# Editing a nanobody against nucleoside 2-deoxyribosyltransferase

The target is nucleoside 2-deoxyribosyltransferase from Candidatus Saccharibacteria.

Target sequence: MKILVSASMRHADKFAALQELLEAAGYQATMPQTEERLTKRQYIDEHMSRLQDSNALLLANFDDERGDGYIGASCFFEAGWAFALGKPVYALRPIDAKSPFAEDLMAIDCTVINGDMSKIKGGIDE

Starting nanobody, numbered sequentially along the chain: DVQLQASGGGSVQAGGSLRLSCVASQNIAGFIPMGWYRQVPGSQRERVALIFDVLLAYAGSVEGRFTISRDNAKNSIYLQMNNLKPEDSAVYYCRAKKKGEYWGQGTQVTVSS

Predicted structure:
Amino acid sequence: MKILVSASMRHADKFAALQELLEAAGYQATMPQTEERLTKRQYIDEHMSRLQDSNALLLANFDDERGDGYIGASCFFEAGWAFALGKPVYALRPIDAKSPFAEDLMAIDCTVINGDMSKIKGGIDE
Amino acid sequence: DVQLQASGGGSVQAGGSLRLSCVASQNIAGFIPMGWYRQVPGSQRERVALIFDVLLAYAGSVEGRFTISRDNAKNSIYLQMNNLKPEDSAVYYCRAKKKGEYWGQGTQVTVSS
């Protein structure tokens, strides 16, 4: 099962560890592209292509100075792409109910895994 | 540099339990992936359990029986091993991965029939 990770670049130092954990759980993980020379549009086009090649999107919403389980506008935008393509959306950590995106993410059945990697595999069955 | 000290091994009968501990020399908050590996003579080390932030991953052969946990206040990770089987007998190593891989000394676990 191929998973595309959506995450803020402020967490780029966590991508190698996240990939190790996802692969250890039996998933094939693609991390966000960290290449600095891409324009914003080139990044979006490349990321959309990677999403089309993936089975699911994982929002890697690590806690940071902006809040617990913070989801920014770009990650929410990508969740909309996944929904439109009929691909399941997962979140690493619980989504703050005060987030302006919480209602929409819940409405599209975003599944919070919160440390339970089996929810990605088992979410298809249930 | 991360120095790791593992303990808690021993001999038990099948169906028994053991708890392994690994103490790190520096803060191991959620940004240092850590885990337990095991090795029998003549084989390569195999991954048993990993922990990073809230994420946990287990080898299929131990899922449901083993639990990895972290106590940041004690700079420690643990492996609770329940319902032990003879095939769980091995030397268990803890690992921390930062820029490189750091390993503790092994602790022997022996499970008799």

None of these binders has been made or tested, so every structure and binding effect is computed rather than measured.

## Design 1: F52L

As a result of F52L, predicted affinity for the target drops. In the starting nanobody, Phe52 of CDR2 lies against the target's helical residues Lys14, Ala17, Leu18 and Leu21 and reaches its loop residue Phe62. The variant has no reliable pose, so we can only infer that leucine, though hydrophobic, covers this broad patch less well than a ring.

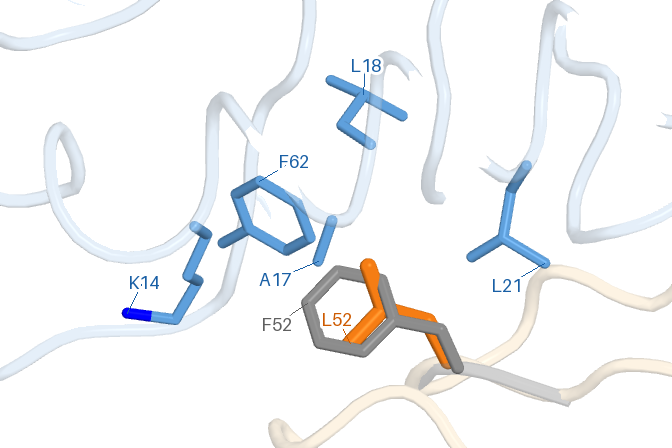
F52L, with the old side chain gray, the new one orange, and target residues Lys14, Ala17, Leu18, Leu21 and Phe62 blue. Each close-up shows one of several predicted models, with close polar atoms joined by dashes; only those that persist from model to model count as bonds in the text.

## Design 2: L50R

With L50R in place, the binder is predicted to bind far worse than the start, still the running best. Its Leu50, also in CDR2, rests on target Glu20 and Leu21. Arginine might in principle pair with that glutamate, but no dependable pose emerges. A long, charged side chain probably fits poorly against the target's leucine.

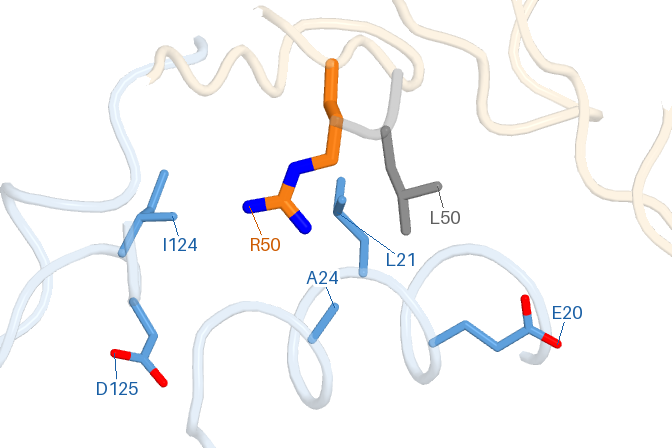
L50R beside target Glu20, Leu21, Ala24, Ile124 and Asp125.

## Design 3: L50A

The L50A variant is expected to bind far worse than the running best, and it cannot be placed on the target with confidence. Alanine adds no charge, so the likely problem is lost bulk: a methyl group cannot span target Glu20 and Leu21 as leucine does. The starting sequence stays.

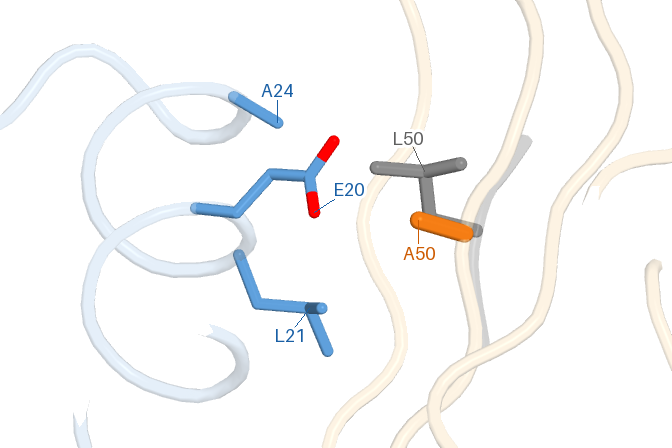
L50A with target Glu20, Leu21 and Ala24.

## Design 4: V54N + Y58L

Following V54N + Y58L, the binder is predicted to hold the target more tightly, and both CDR2 edits carry forward. Binder Val54 lay against target Leu92, Asn114 and Gly115, whereas Asn54 hydrogen-bonds to target Arg93. Binder Tyr58 had no persistent contact, and Leu58 only grazes target Ala24 and Ala25.

The neighbours adjust too. Binder Leu50 gains target Ala24, and binder Leu55 trades target Met117 for Phe62 and Gly115, while the binder's Phe52 and Asp53 leave that phenylalanine. A polar partner for the arginine is an attractive explanation, but neither edit is tested alone.

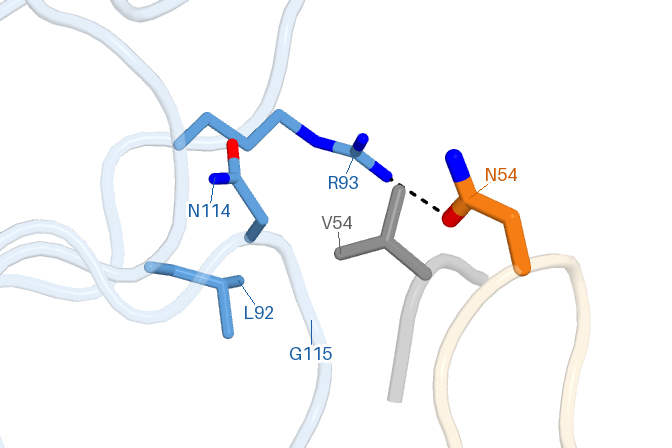
V54N among target Leu92, Arg93, Asn114 and Gly115.

## Design 5: L50I + A57Y

Carrying L50I + A57Y, the modelled complex appears far less stable than the running best. Binder Ile50 keeps target Leu21 but gives up Glu20 and Ala24. In CDR2, Ala57 sat against target Leu21 and Met117; Tyr57 instead meets target Ala24 and Ala25, hydrogen-bonding to the former's backbone. That bond apparently cannot repay the lost packing, though either edit could be responsible.

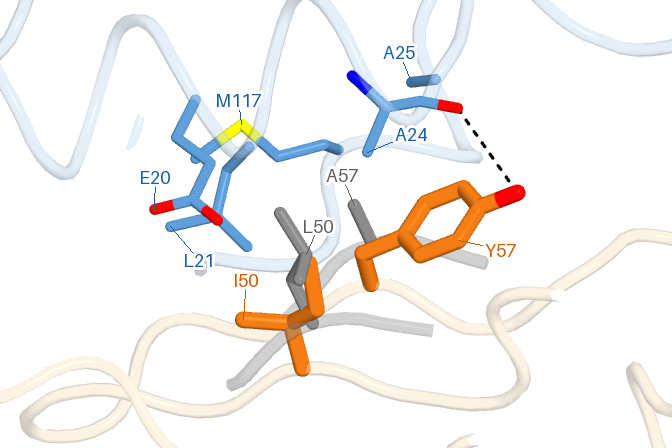
L50I + A57Y with target Glu20, Leu21, Ala24, Ala25 and Met117.

## Design 6: L50K

Following L50K, the complex shows severely impaired predicted binding. Binder Leu50 covered target Glu20, Leu21 and Ala24, and the lysine variant finds no convincing pose. As with arginine, a nearby glutamate seems insufficient reason to put a positive charge on a largely nonpolar helix face.

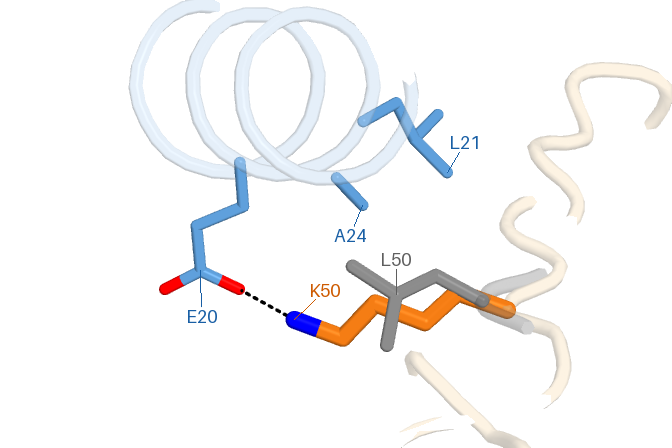
L50K against target Glu20, Leu21 and Ala24.

## Design 7: A57G + L58R

As a result of A57G + L58R, much predicted affinity is lost. Glycine removes the methyl group that met target Leu21 and Met117 and makes the backbone more flexible. Arginine puts a charge where binder Leu58 just brushed target Ala24 and Ala25. Either could hurt, and there is no trustworthy pose to help us choose.

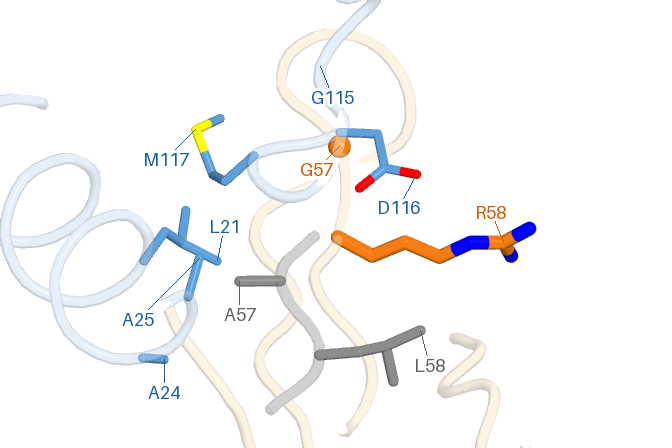
A57G + L58R laid onto the earlier design's pose, near target Leu21, Ala24, Ala25 and Met117.

## Design 8: L55A + L58P

With L55A + L58P in place, expected binding is far weaker than for the running best. Leu55 of CDR2 nestled among target Leu21, Phe62, Leu92 and Gly115, a site alanine would probably leave underfilled. Proline, replacing the lightly engaged binder Leu58, could distort the backbone. Both are inferences, since the variant's placement is uncertain.

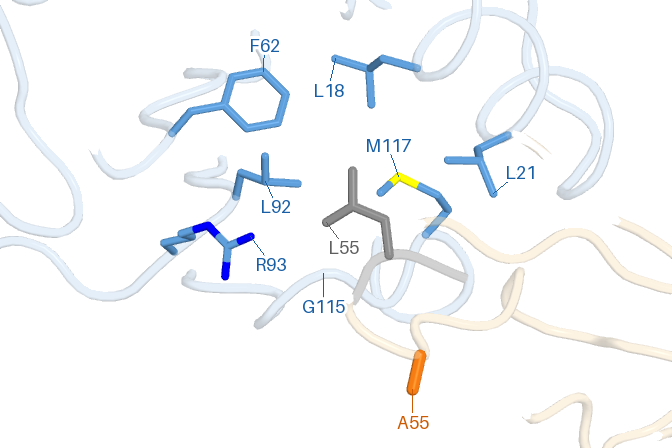
L55A laid onto the earlier design's pose, among target Leu21, Phe62, Leu92 and Gly115.

## Design 9: L50K + A57I

The L50K + A57I variant is computed to bind far worse, leaving design 4 as the running best. No clear pose emerges. Lysine at binder position 50 was already damaging alone, so we learn little about isoleucine in place of binder Ala57, beside target Leu21 and Met117, except that it offers no rescue.

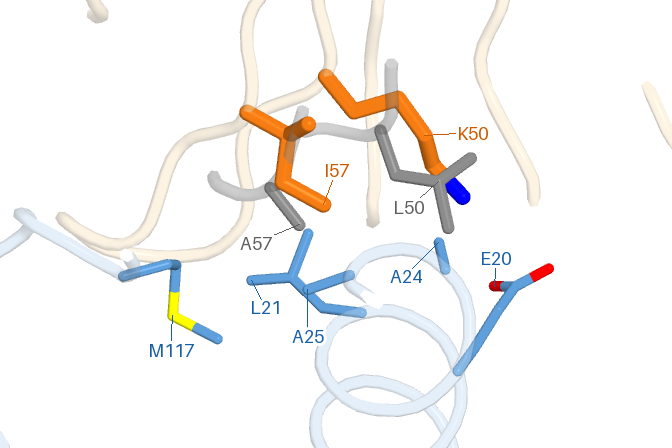
L50K + A57I with target Glu20, Leu21, Ala24, Ala25 and Met117.

## Design 10: N54E + L56V

Following N54E + L56V, the binder is expected to bind far more tightly, and this becomes the running best. Binder Glu54 turns the hydrogen bond with target Arg93 into a salt bridge. Val56 of CDR2 does what leucine did, making backbone-to-backbone hydrogen bonds with target Gly115 and Met117 and resting on Asp116.

Elsewhere, Pro33 of CDR1 gains target Glu20 and Leu21, framework Glu63 hydrogen-bonds to target Ser118, and binder Leu55 loses target Leu21. Charge pairing is the most visible explanation, but β-branched valine may also favor the extended backbone that pairs with the target. Their contributions cannot be separated here.

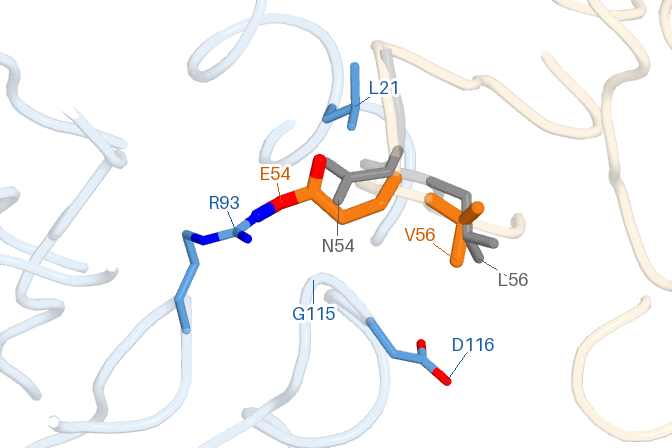
N54E + L56V with target Leu21, Arg93, Gly115 and Asp116.

## Design 11: L55K

Carrying L55K, the complex is predicted to be far less stable than the running best. Binder Leu55 contacted target Phe62, Leu92 and Gly115, and the variant has no well-defined pose. Lysine would presumably bury a charge in that nonpolar site, close to the like charge of target Arg93.

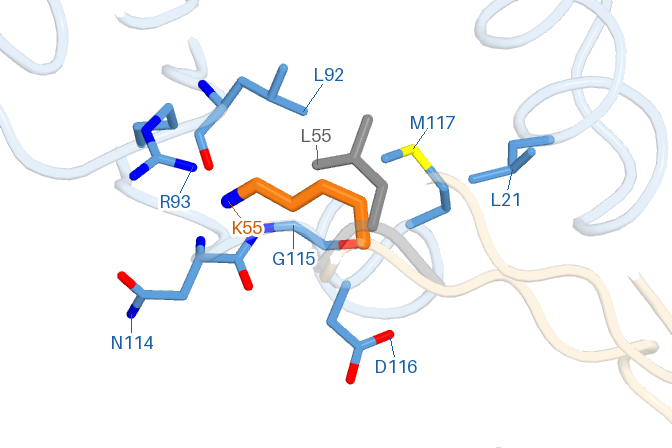
L55K laid onto the earlier design's pose, near target Leu92, Arg93, Gly115 and Met117.

## Design 12: L55F + A57Y

Following L55F + A57Y, the complex shows greatly impaired computed binding. Binder Phe55 keeps leucine's partners and adds target Arg93. Binder Tyr57 again abandons target Leu21 and Met117 for Ala24 and Ala25, while binder Pro33 and Arg47 lose packing along the helix. Suspicion falls on the tyrosine, shared with design 5, although neither design isolates it.

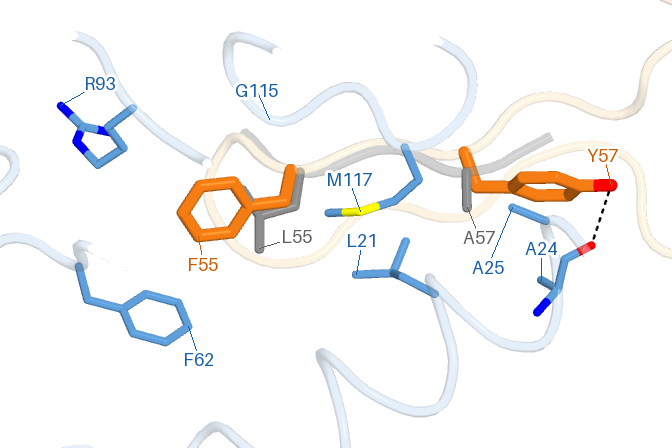
L55F + A57Y with target Leu21, Ala24, Ala25, Phe62, Arg93 and Met117.

## Design 13: L55Y

As a result of L55Y, predicted affinity rises, and the edit joins the running best. Binder Tyr55 retains target Phe62, Leu92 and Gly115, and now both lies against and hydrogen-bonds to target Arg93. Framework Arg47 also gains a hydrogen bond to the backbone of target Glu20. Tyrosine seems to suit a nonpolar site with a polar rim, offering a ring to one and a hydroxyl to the other.

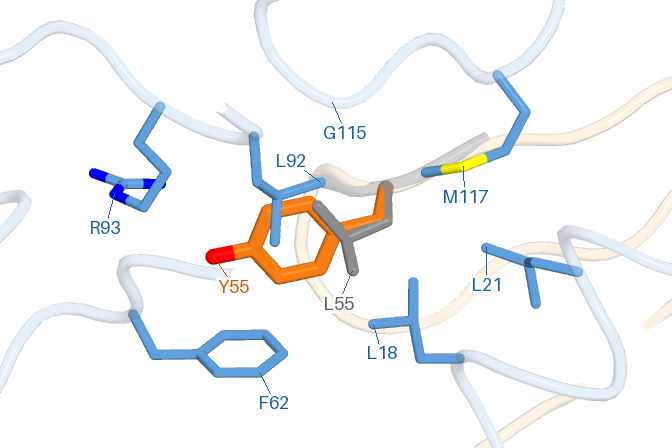
L55Y among target Phe62, Leu92, Arg93 and Gly115.

## Design 14: F52N + L58I

With F52N + L58I in place, the binder is predicted to bind far worse. Binder Phe52 covered target Lys14, Ala17, Leu21 and Phe62, whereas binder Leu58 only skimmed the helix. The variant cannot be positioned reliably. Exchanging the ring for a small amide is the likelier cause, in line with F52L, though the isoleucine may contribute.

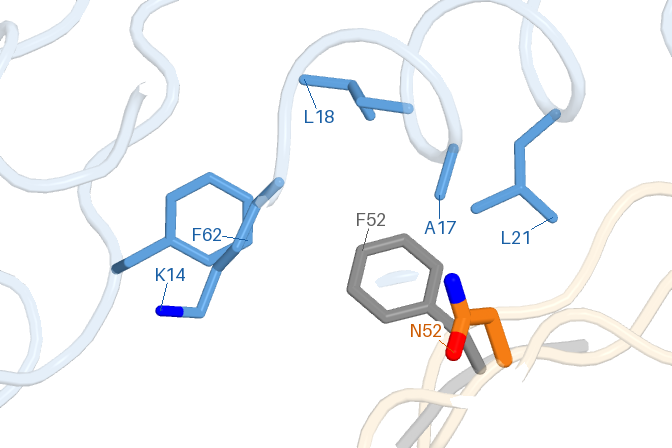
F52N with target Lys14, Ala17, Leu18, Leu21 and Phe62.

## Design 15: Y55W

The Y55W variant is expected to bind far worse than the running best. Binder Trp55 keeps tyrosine's packing and adds target Met117, but hydrogen-bonds to the backbone of target Leu92 instead of to Arg93. Binder Arg47 loses its hydrogen bond to target Glu20 and its salt bridge with Glu23, and binder Val56 comes off target Asp116. The larger ring may be accommodated at the expense of the wider interface.

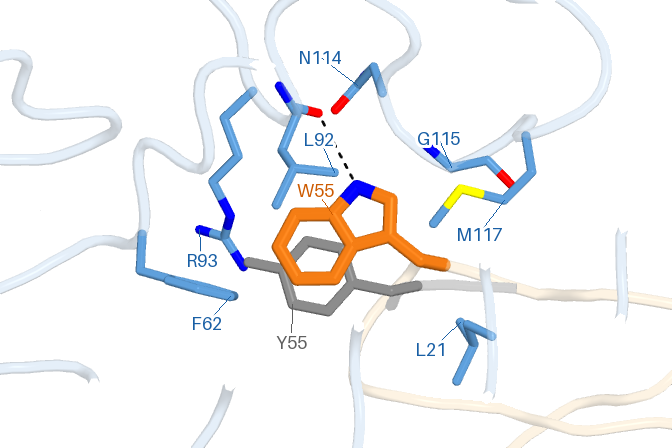
Y55W among target Phe62, Leu92, Arg93, Gly115 and Met117.

## Design 16: A59G + K97V

Following A59G + K97V, the binder is predicted to bind far less tightly. Position 59 of CDR2 makes only glancing contact with target Ala24, before and after. In CDR3, however, Lys97 formed a salt bridge with target Glu20, and Val97 makes no lasting contact. Binder Ile32 and Pro33 also lose packing on the helix. The missing charge pair is the probable cause, though glycine's flexibility cannot be excluded.

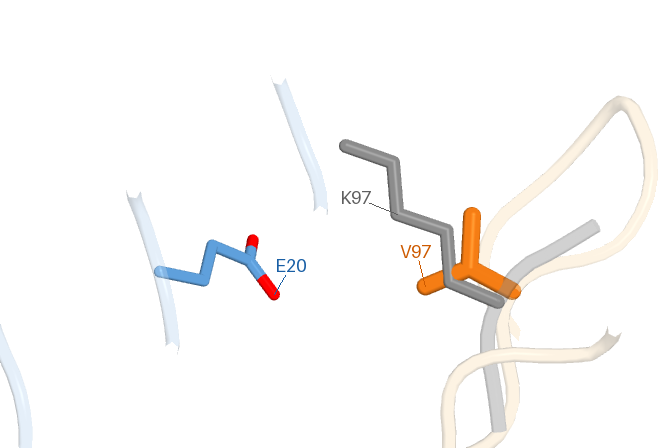
K97V beside target Glu20.

## Design 17: Y55F + A59L

Carrying Y55F + A59L, the modelled complex appears far less stable than the running best. Binder Phe55 packs as tyrosine did but cannot hydrogen-bond to target Arg93, and binder Leu59 loses alanine's faint contact with target Ala24. Binder Arg47 again loses its polar links to target Glu20 and Glu23. This suggests the hydroxyl matters, but the leucine could share the blame.

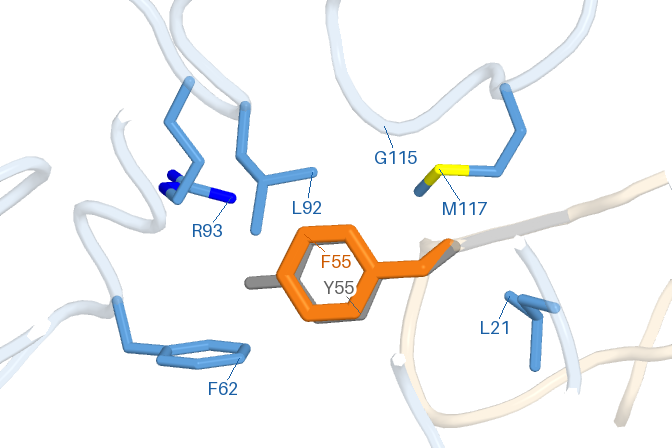
Y55F among target Phe62, Leu92, Arg93 and Gly115.

## V54E + L55Y + L56V + Y58L

The overall best is design 13. It has a confidently modelled interface and is predicted to bind far better than the start.

Final sequence: DVQLQASGGGSVQAGGSLRLSCVASQNIAGFIPMGWYRQVPGSQRERVALIFDEYVALAGSVEGRFTISRDNAKNSIYLQMNNLKPEDSAVYYCRAKKKGEYWGQGTQVTVSS

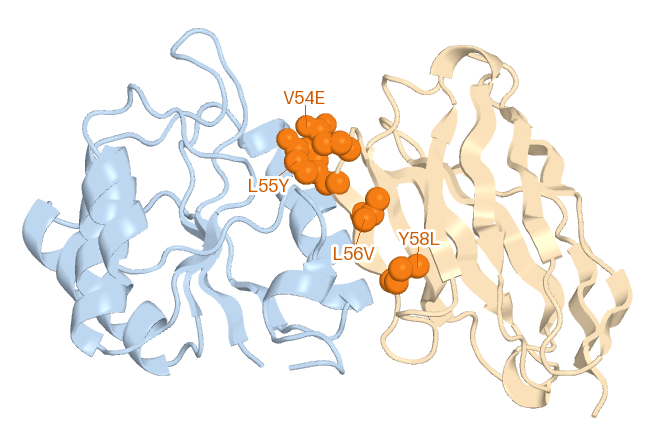
The whole final complex, with the target pale blue, the binder pale orange, and side chains that differ from the start as orange spheres.

## What this target wants from a binder

Against the target helix bearing Ala17, Leu21 and Ala24, the predictions favor closely fitted nonpolar side chains: binder Leu50, aromatic Phe52 and probably small Ala57, supported by Ile32 and Pro33. The helix's acidic residues take positive partners, with binder Arg95 and Lys97 at target Glu20 and binder Arg47 at target Glu23.

At the target's loops, they favor an acid at binder position 54 and tyrosine at 55, both engaging target Arg93. Binder Val56 pairs its backbone with target Gly115 and Met117, while binder Leu58 stays peripheral. Of the retained edits, only L55Y shows its benefit alone.

The predictions argue against positive charge at binder positions 50 and 55, smaller side chains at 50 and 52, and tryptophan at 55. Less certainly, because those edits came in pairs, they disfavor tyrosine at 57 and losing the lysine at 97.